# Shaping a Small Protein Binder for a Peptidase S24/S26 Domain

The target is a conserved region of a peptidase S24/S26A/S26B protein from Methylococcales, and the binder is a minibinder of 63 residues. The wider family includes signal peptidases and LexA-like repressors.

Target sequence: MPVFPFKINTSDDVLCLSPAIAVFKPAQRPVKYRLPLFAGKVSAGFPSPAADYVDKTLDLNDLLVQKPAATFFVRAQGESMLGAGIHPNDILVVDRSLKPMSGKIVICALNGELTVKRLVFDNQQWKLRAENPVYPDFMLTDELELVVWGVVTNVIHAL

Starting binder sequence: MIWVAFPDKNGYLVIYEVRNKEELRAAYEEHLPEAAPELREDIEEFYEAMSEFFEKFPDFFSQ

Here is the predicted structure of the unmutated complex.
């Protein structure tokens, strides 16, 4: 077994490599998911064998991603969005190509801090609303700068 | 850490796990040979936006 190190540069093990030399990149395999899509309603009880037939391939890209060069995923933290079905450690699908309109859940910077809130236009005023009654609405005044980094379109609930 | 999706020339999204601006650049540069030619400008614009995102919030993504 060769013991000569082909160490990958990580934050844990290695000083930053020279900017001119990039020998630390690992081979990464593309992740492609092609899943069956059922044409009919899926029963929670006793699915019929005929109802399990698929009529087309489900591509997770098509289901979760609307514009290909605009999507990233982040792990949710905290409980401010529980009412929207977003739990700690869920994966959020974020689309930068969508307009941040009233009713959309956004990942945004407010006072230099990243947060996830629902954007609401109400009574001639923009608000950031948590989907949790414990958290108050935050009123967006003209003096504040809101930077929207993307619209949350989906939640992937992991184990 | 976040996951960033870049489209390839076969119509699939390639998902890269990135923790900082340097890993994002490495993923972008690794992807370019497989990028869909008609989407290269969109991919570059997306990369530049995400690079700024990592620059402004480095501690959020370092885990």
């Amino acid at each position: 077994m060769p013991v000569f190190p082909f160490k990958i540069n990580t934050s844990d093990d290695v000083l930053c490599l020279s900017p001119a030399i990039a020998v630390f990149k690992p081979a990464q395999r593309p992740v492609k998911y092609r899943l069956p899509l059922f044409a009919g309603k899926v029963s929670a009880g006793f699915p019929s064998p005929a109802a399990d037939y698929v009529d087309k391939t489900l591509d997770l890209n098509d289901l979760l991603v609307q514009k290909p060069a605009a999507t990233f995923f982040v792990r949710a933290q905290g409980e401010s969005m529980l009412g929207a079905g977003i739990h700690p450690n869920d994966i959020l699908v974020v689309d930068r190509s969508l307009k941040p309109m009233s009713g959309k859940i956004v990942i945004c910077a407010l006072n230099g801090e990243l947060t996830v809130k629902r954007l609401v236009f109400d009574n001639q005023q923009w608000k950031l609303r948590a989907e949790n009654p414990v958290y108050p609405d935050f009123m967006l005044t003209d003096e504040l700068e809101l930077v929207v980094w993307g619209v949350v379109t989906n939640v992937i609930h992991a184990l | 850490m976040i996951w960033v999706a870049f489209p390839d020339k076969n119509g699939y999204l390639v998902i890269y796990e990135v923790r900082n601006k340097e890993e994002l650049r490495a993923a972008y540069e690794e992807h370019l040979p497989e990028a869909a030619p008609e989407l290269r400008e969109d991919i570059e614009e997306f990369y530049e936006a995400m690079s700024e995102f990592f620059e402004k919030f480095p501690d959020f993504f370092s885990q």

Everything said here about structure and effect is computed, read from predicted complexes and judged at the binding interface; nothing is measured, and whether any design really binds is unknown.

In the starting design, the binder's first strand lies along a target strand, with backbone hydrogen bonds from Trp3 to the target's Phe73 and from Ala5 to Thr71. Tyr12 and Leu13 on the second strand reach Arg34, Asn61 and Val65 of the target. The binder's second helix sets Ile43, Phe46, Met50 and Phe53 against target residues 69 to 73, Leu114 and Trp149, and Phe57 and Phe60 extend this greasy patch. Each design below is compared with the best design so far, and its swaps are kept only if it becomes the new best.

1. Does the second helix need an aromatic ring at its greasy end? The swap is methionine in place of Phe53, which packs against the target's Phe72, Leu114 and Trp149. Predicted binding is unchanged, and the starting design remains the best design so far. Met53 touches the same three residues, though the pose shifts a little. Methionine is also large and nonpolar, which probably explains why it can stand in.

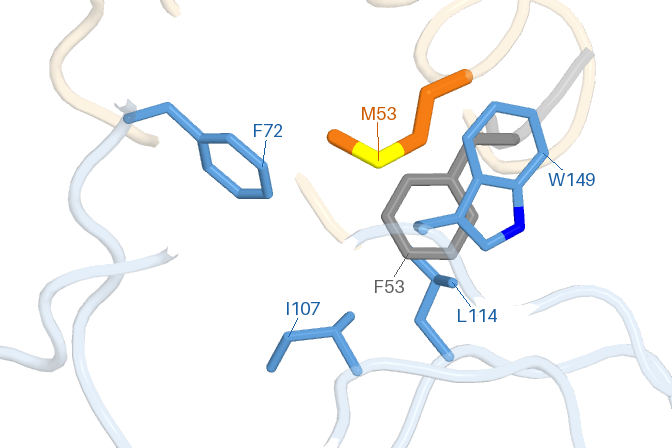
Close-up of methionine in place of Phe53, with the old side chain in gray, the new one in orange and the target's Phe72, Ile107, Leu114 and Trp149 in blue. Each close-up shows one of several predicted models, with close polar atoms joined by dashes; the discussion ignores those that don't recur across predictions.

2. Can a polar ring work in the middle of that helix? Here histidine goes in place of Phe46, which packs on the target's Ala69, Ala70, Thr71, Phe72 and Arg96. The swap is predicted to be neutral, so it is not carried forward. His46 gives up Phe72, but its side chain hydrogen-bonds to the backbone of Thr71 and to Arg96. The new polar contacts may roughly repay the lost greasy one.

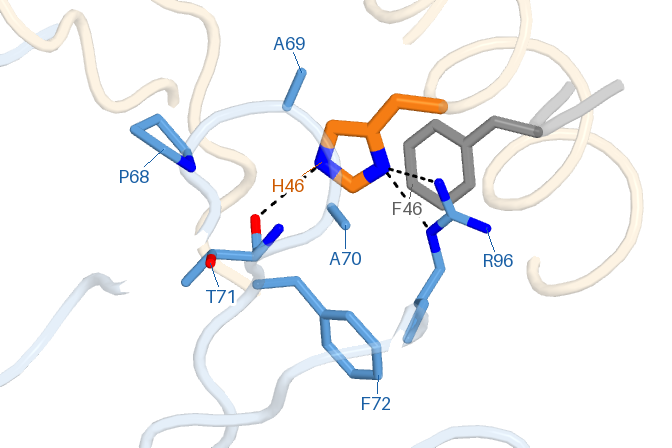
Close-up of histidine in place of Phe46, with the target's Pro68, Ala69, Ala70, Thr71, Phe72 and Arg96.

3. What if the polar ring sits beyond the helix instead? This design has histidine in place of Phe57, a loop residue packed on the target's Ala109, Leu114 and Trp149. The swap is predicted to be strongly damaging, and the starting design stays in place. The model no longer settles on a reliable placement, so no new contacts can be read. Histidine is more polar than phenylalanine, and probably suits this nonpolar pocket poorly.

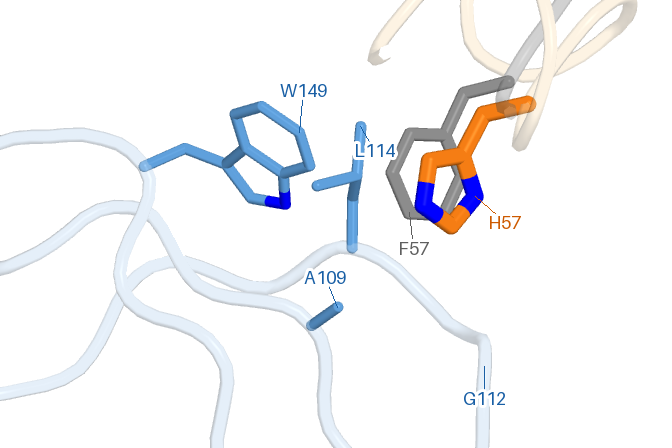
Close-up of histidine in place of Phe57, laid onto the earlier design's pose, with the target's Ala109, Gly112, Leu114 and Trp149.

4. How much do residues at the rim matter? Three swaps come together: leucine in place of Val4, leucine in place of Ala26 and glutamine in place of Glu30. Val4, on the first strand, only grazes the target's Thr71 and Phe72; Ala26, on the first helix, has no steady contact; Glu30, on the same helix, lightly meets Lys25 and Gln28. Together they are expected to make a weaker binder, and none is kept. Leu4 still only grazes its neighbors, Leu26 just reaches Leu17, and Gln30 touches nothing steadily. Losing a negative charge near Lys25 may contribute, but the trio cannot be untangled.

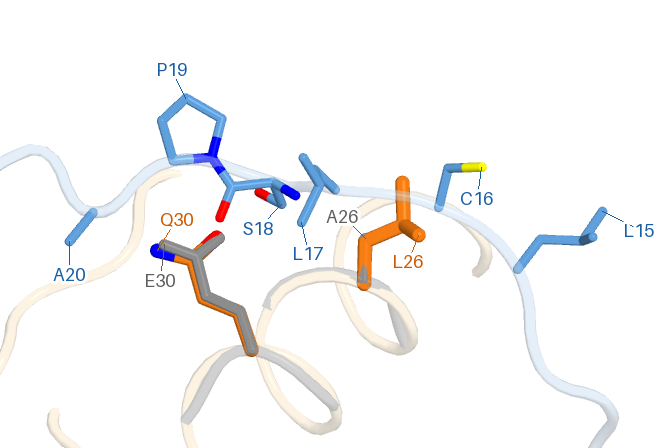
Close-up of glutamine in place of Glu30 and leucine in place of Ala26, with the old binder laid onto the new pose and the target's Leu15, Cys16, Leu17, Ser18, Pro19 and Ala20.

5. Is there room for a bigger greasy group near the start of the second helix? The swap is phenylalanine in place of Ile43, which packs on the target's Ala69. Computed binding goes down by a large margin, and Ile43 stays. No dependable pose emerges, so the contacts of Phe43 are unknown. Phenylalanine is bulkier than isoleucine, and may simply not fit.

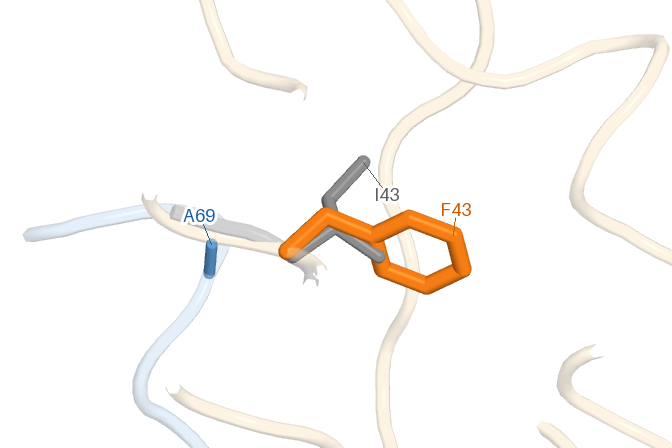
Close-up of phenylalanine in place of Ile43, laid onto the earlier design's pose, with the target's Ala69.

6. What does a single added hydroxyl do at position 46? Tyrosine goes in place of Phe46, whose ring rests on the target's Ala69, Ala70, Thr71, Phe72 and Arg96. The swap is predicted to be highly deleterious, and Phe46 is retained. The model gives no trustworthy placement for Tyr46. Polarity alone is not a sufficient explanation, since histidine is tolerated here, and the contacts do not settle the matter.

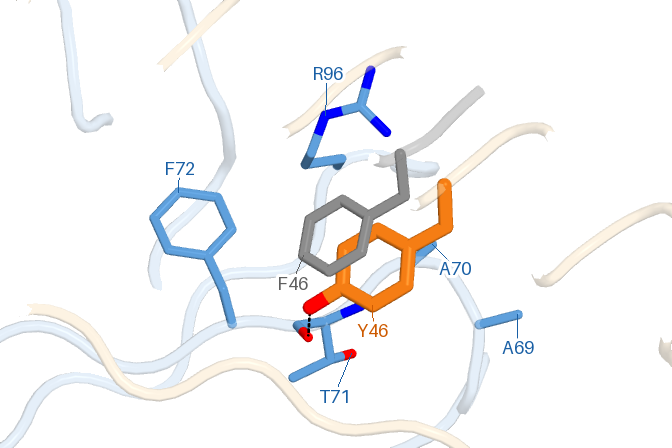
Close-up of tyrosine in place of Phe46, with the target's Ala69, Ala70, Thr71, Phe72 and Arg96.

7. Would a larger aromatic fill the loop's pocket better? This design puts tryptophan in place of Phe57, which sits against the target's Ala109, Leu114 and Trp149. Predicted binding is reduced, plainly though not drastically, and Phe57 remains. Trp57 keeps all three contacts, and its side chain adds a hydrogen bond to the backbone of Gly112, while the pose shifts. The extra bulk may cost more than that bond returns.

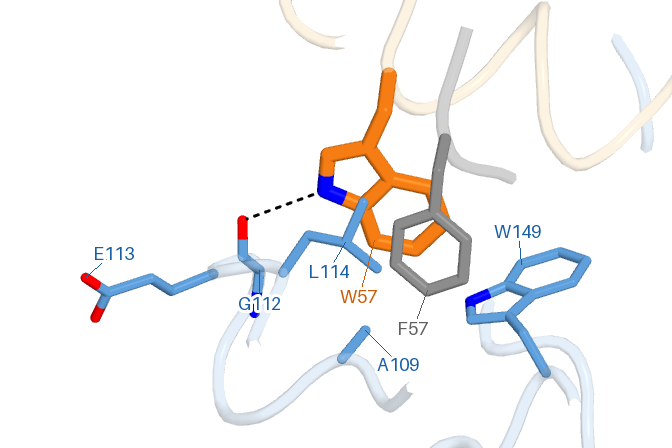
Close-up of tryptophan in place of Phe57, with the target's Ala109, Gly112, Glu113, Leu114 and Trp149.

8. What happens when changes on three different elements are combined? The swaps are alanine in place of Leu13, glutamine in place of Glu23 and histidine in place of Phe46. Leu13, on the second strand, packs on the target's Asn61 and Val65; Glu23, on the first helix, has no steady contact; Phe46 touches Ala69 through Phe72 and Arg96. The trio is predicted to be highly advantageous, and all three swaps carry forward. The binder takes a different pose: Ala13 packs on Val65 and Pro68 while its backbone hydrogen-bonds to Asn61, and His46 bonds to Arg96 and the backbone of Thr71. His46 alone was neutral in the starting design, so the gain likely needs Ala13, Gln23 or the combination, but which one remains open.

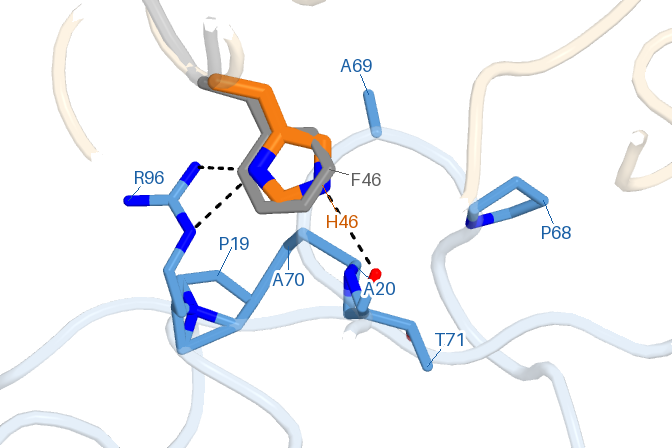
Close-up of histidine in place of Phe46, with the old binder laid onto the new pose and the target's Pro19, Ala20, Pro68, Ala69, Ala70, Thr71 and Arg96.

9. Can the second helix do without a long side chain at position 50? Alanine goes in place of Met50, which packs on the target's Phe72. The result is expected to be a much weaker binder, and Met50 stays. The pose is too uncertain for contacts to be read. Alanine is far smaller, so it probably leaves Phe72 poorly covered.

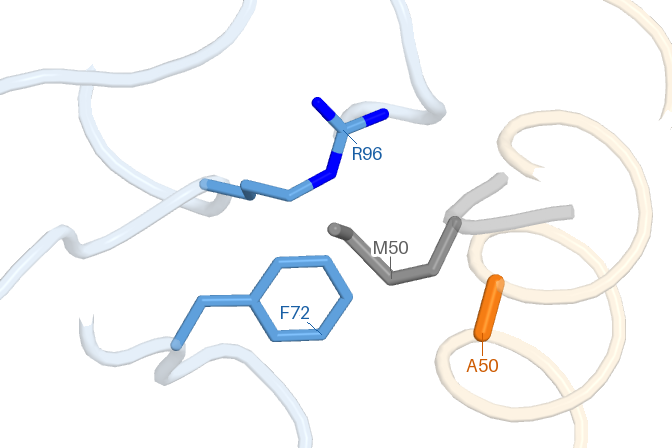
Close-up of alanine in place of Met50, with the target's Phe72 and Arg96.

10. How does the complex respond to a reshuffling of charge and polarity? The swaps are glutamate in place of Phe6, asparagine in place of Asp8 and aspartate in place of Glu45. On the first strand, Phe6 brushes the target's Pro68 and Asp8 has no steady contact; on the second helix, Glu45 lightly meets Arg96. Together they are predicted to be severely damaging, and none is kept. No reliable pose is left to inspect. Putting a charge where Phe6 meets a nonpolar proline may hurt, but the three effects are not separated.

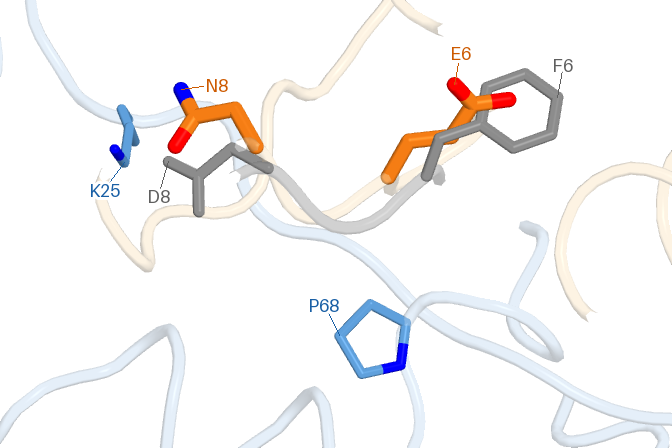
Close-up of glutamate in place of Phe6 and asparagine in place of Asp8, laid onto the earlier design's pose, with the target's Lys25 and Pro68.

11. Does the sign of the charge matter at position 45? Arginine goes in place of Glu45, which has only a slight contact with the target's Arg96. Computed binding goes down, and Glu45 remains. Arg45 has no steady target contact, and the binder sits differently. Two positive charges would repel each other here, which is a likely reason.

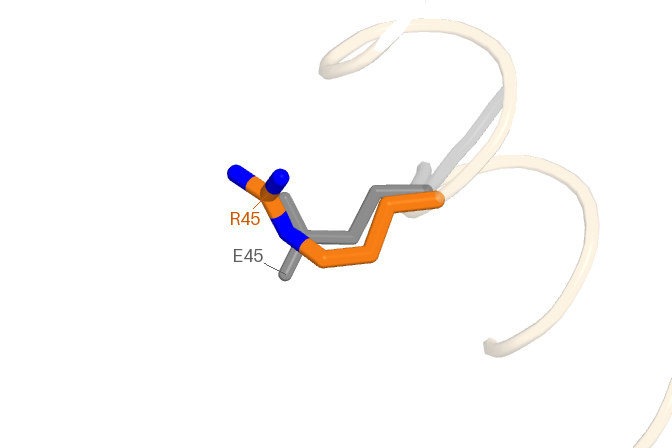
Close-up of arginine in place of Glu45, with the old binder laid onto the new pose and no target residue close enough to be drawn.

12. Can position 13 carry a long side chain when two other positions change as well? The swaps are methionine in place of Ala13, aspartate in place of Glu45 and histidine in place of Phe57. Ala13 bonds through its backbone to the target's Asn61 and packs on Val65 and Pro68; Glu45 grazes Arg96; Phe57 packs on Ala109, Leu114 and Trp149. The set is predicted to be very damaging, and is dropped. In a different pose, Met13 lies on Trp126, His57 on Pro2, and Asp45 touches nothing steadily. His57 was strongly damaging alone in the starting design and may account for much of this, so Met13 cannot be judged.

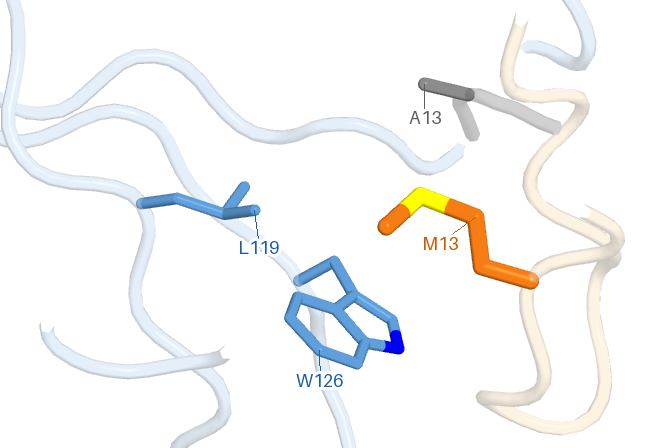
Close-up of methionine in place of Ala13, with the old binder laid onto the new pose and the target's Leu119 and Trp126.

13. What if the strand that pairs with the target gains bulk? Leucine goes in place of Ala5, along with glycine in place of Glu48 and leucine in place of Phe61. Ala5 packs on the target's Pro68 and Thr71 and shares a backbone hydrogen bond with Thr71; Glu48, on the second helix, and Phe61, on the third, have no steady contact. Predicted binding is sharply reduced, and the trio is set aside. Leu5 now pairs by backbone with Leu146, so the binder has left its old position. Leucine's size may be one cause, though the swaps were not tested apart.

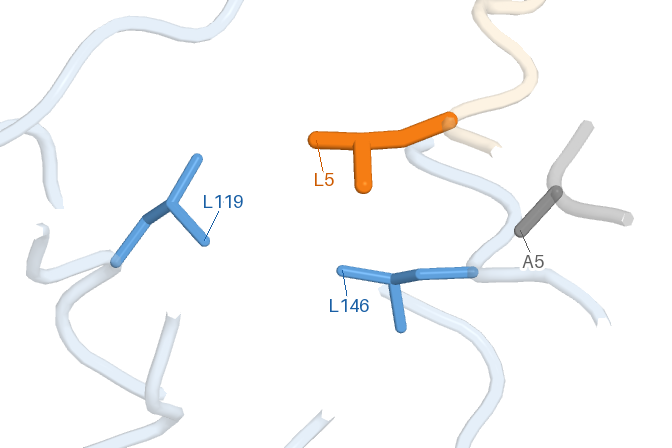
Close-up of leucine in place of Ala5, with the old binder laid onto the new pose and the target's Leu119 and Leu146.

14. Is there space to grow at position 49? The swap is leucine in place of Ala49, which packs on the target's Arg96 from the second helix. It is predicted to be deleterious, and Ala49 stays. Leu49 still meets Arg96, Val14 gains Pro30, and the His46 side chain hydrogen-bonds to the backbone of Ala69. These contacts do not explain the loss; crowding from the larger side chain is one possibility.

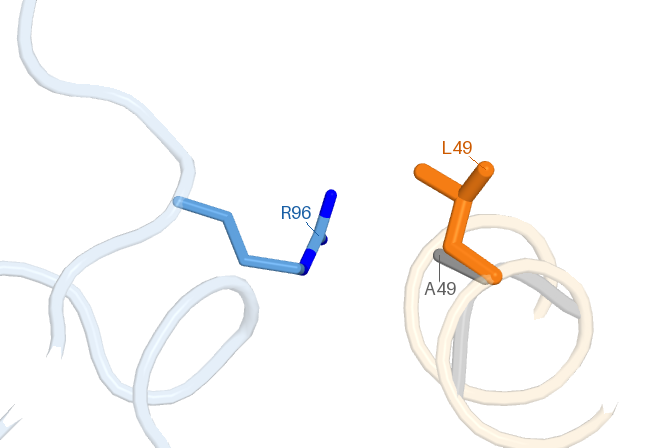
Close-up of leucine in place of Ala49, with the old binder laid onto the new pose and the target's Arg96.

15. Would a positive charge suit the second strand better than an aromatic ring? Arginine goes in place of Tyr12, which in the best design so far packs on the target's Lys32 and Asn61. The swap is predicted to be beneficial, by a plain margin, and it carries forward. Arg12 forms salt bridges with Asp59 and Asp62 and still packs on Asn61. Opposite charges attract, which probably accounts for the gain.

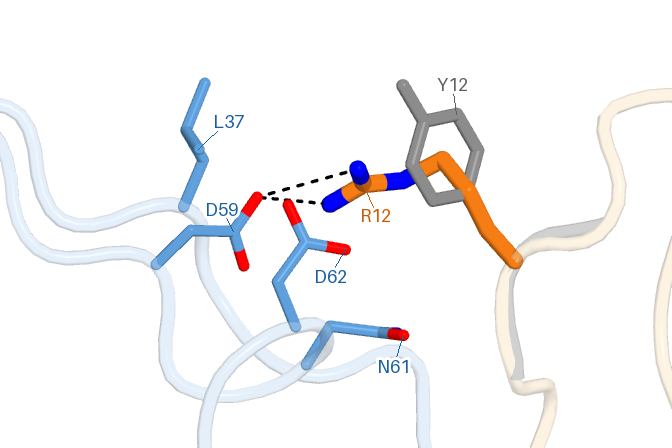
Close-up of arginine in place of Tyr12, with the old binder laid onto the new pose and the target's Leu37, Asp59, Asn61 and Asp62.

16. Does position 53 behave the same way in this improved setting? Methionine again goes in place of Phe53, which still packs on the target's Phe72, Leu114 and Trp149. The swap is predicted to be tolerated, with no real change, so Phe53 is kept. Met53 meets the same three residues after a small shift in pose. As before, one large nonpolar side chain seems able to replace the other.

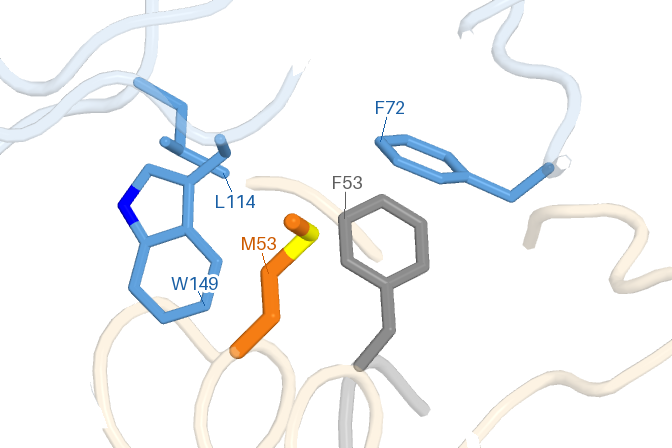
Close-up of methionine in place of Phe53, with the target's Phe72, Leu114 and Trp149.

The overall best is therefore the design with Arg12, Ala13, Gln23 and His46, predicted to bind far better than the starting design.

Final binder sequence: MIWVAFPDKNGRAVIYEVRNKEQLRAAYEEHLPEAAPELREDIEEHYEAMSEFFEKFPDFFSQ

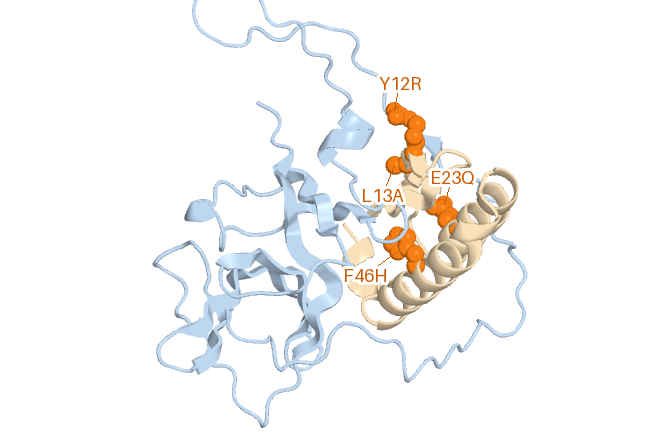
The whole final complex, with the target in pale blue, the binder in pale orange and the side chains that differ from the start as orange spheres.

What does this target want from a binder? The predictions favor a first strand that pairs with target residues 71 to 73, with Trp3 against Phe73 and Ile91 and small Ala5 beside Pro68 and Thr71. On the second strand, they favor a positive side chain at position 12, facing Asp59 and Asp62. Alanine at position 13 belongs to the best design, but its own share of the gain is unproven.

The greasy patch around Phe72, Leu114 and Trp149 calls for large nonpolar side chains: methionine at 50, phenylalanine or methionine at 53, and phenylalanine at 57. Position 46 accepts phenylalanine or histidine, but not tyrosine. Ile43 and Ala49 are better left no larger, and Glu45 should not become arginine so close to Arg96.

The predictions therefore advise against shrinking Met50, against histidine or tryptophan at 57, and against assuming that more bulk or one more hydrogen bond must help. The warnings about leucine at 5, methionine at 13 and changes to Phe6 and Asp8 are weaker, because each was tried only alongside other swaps.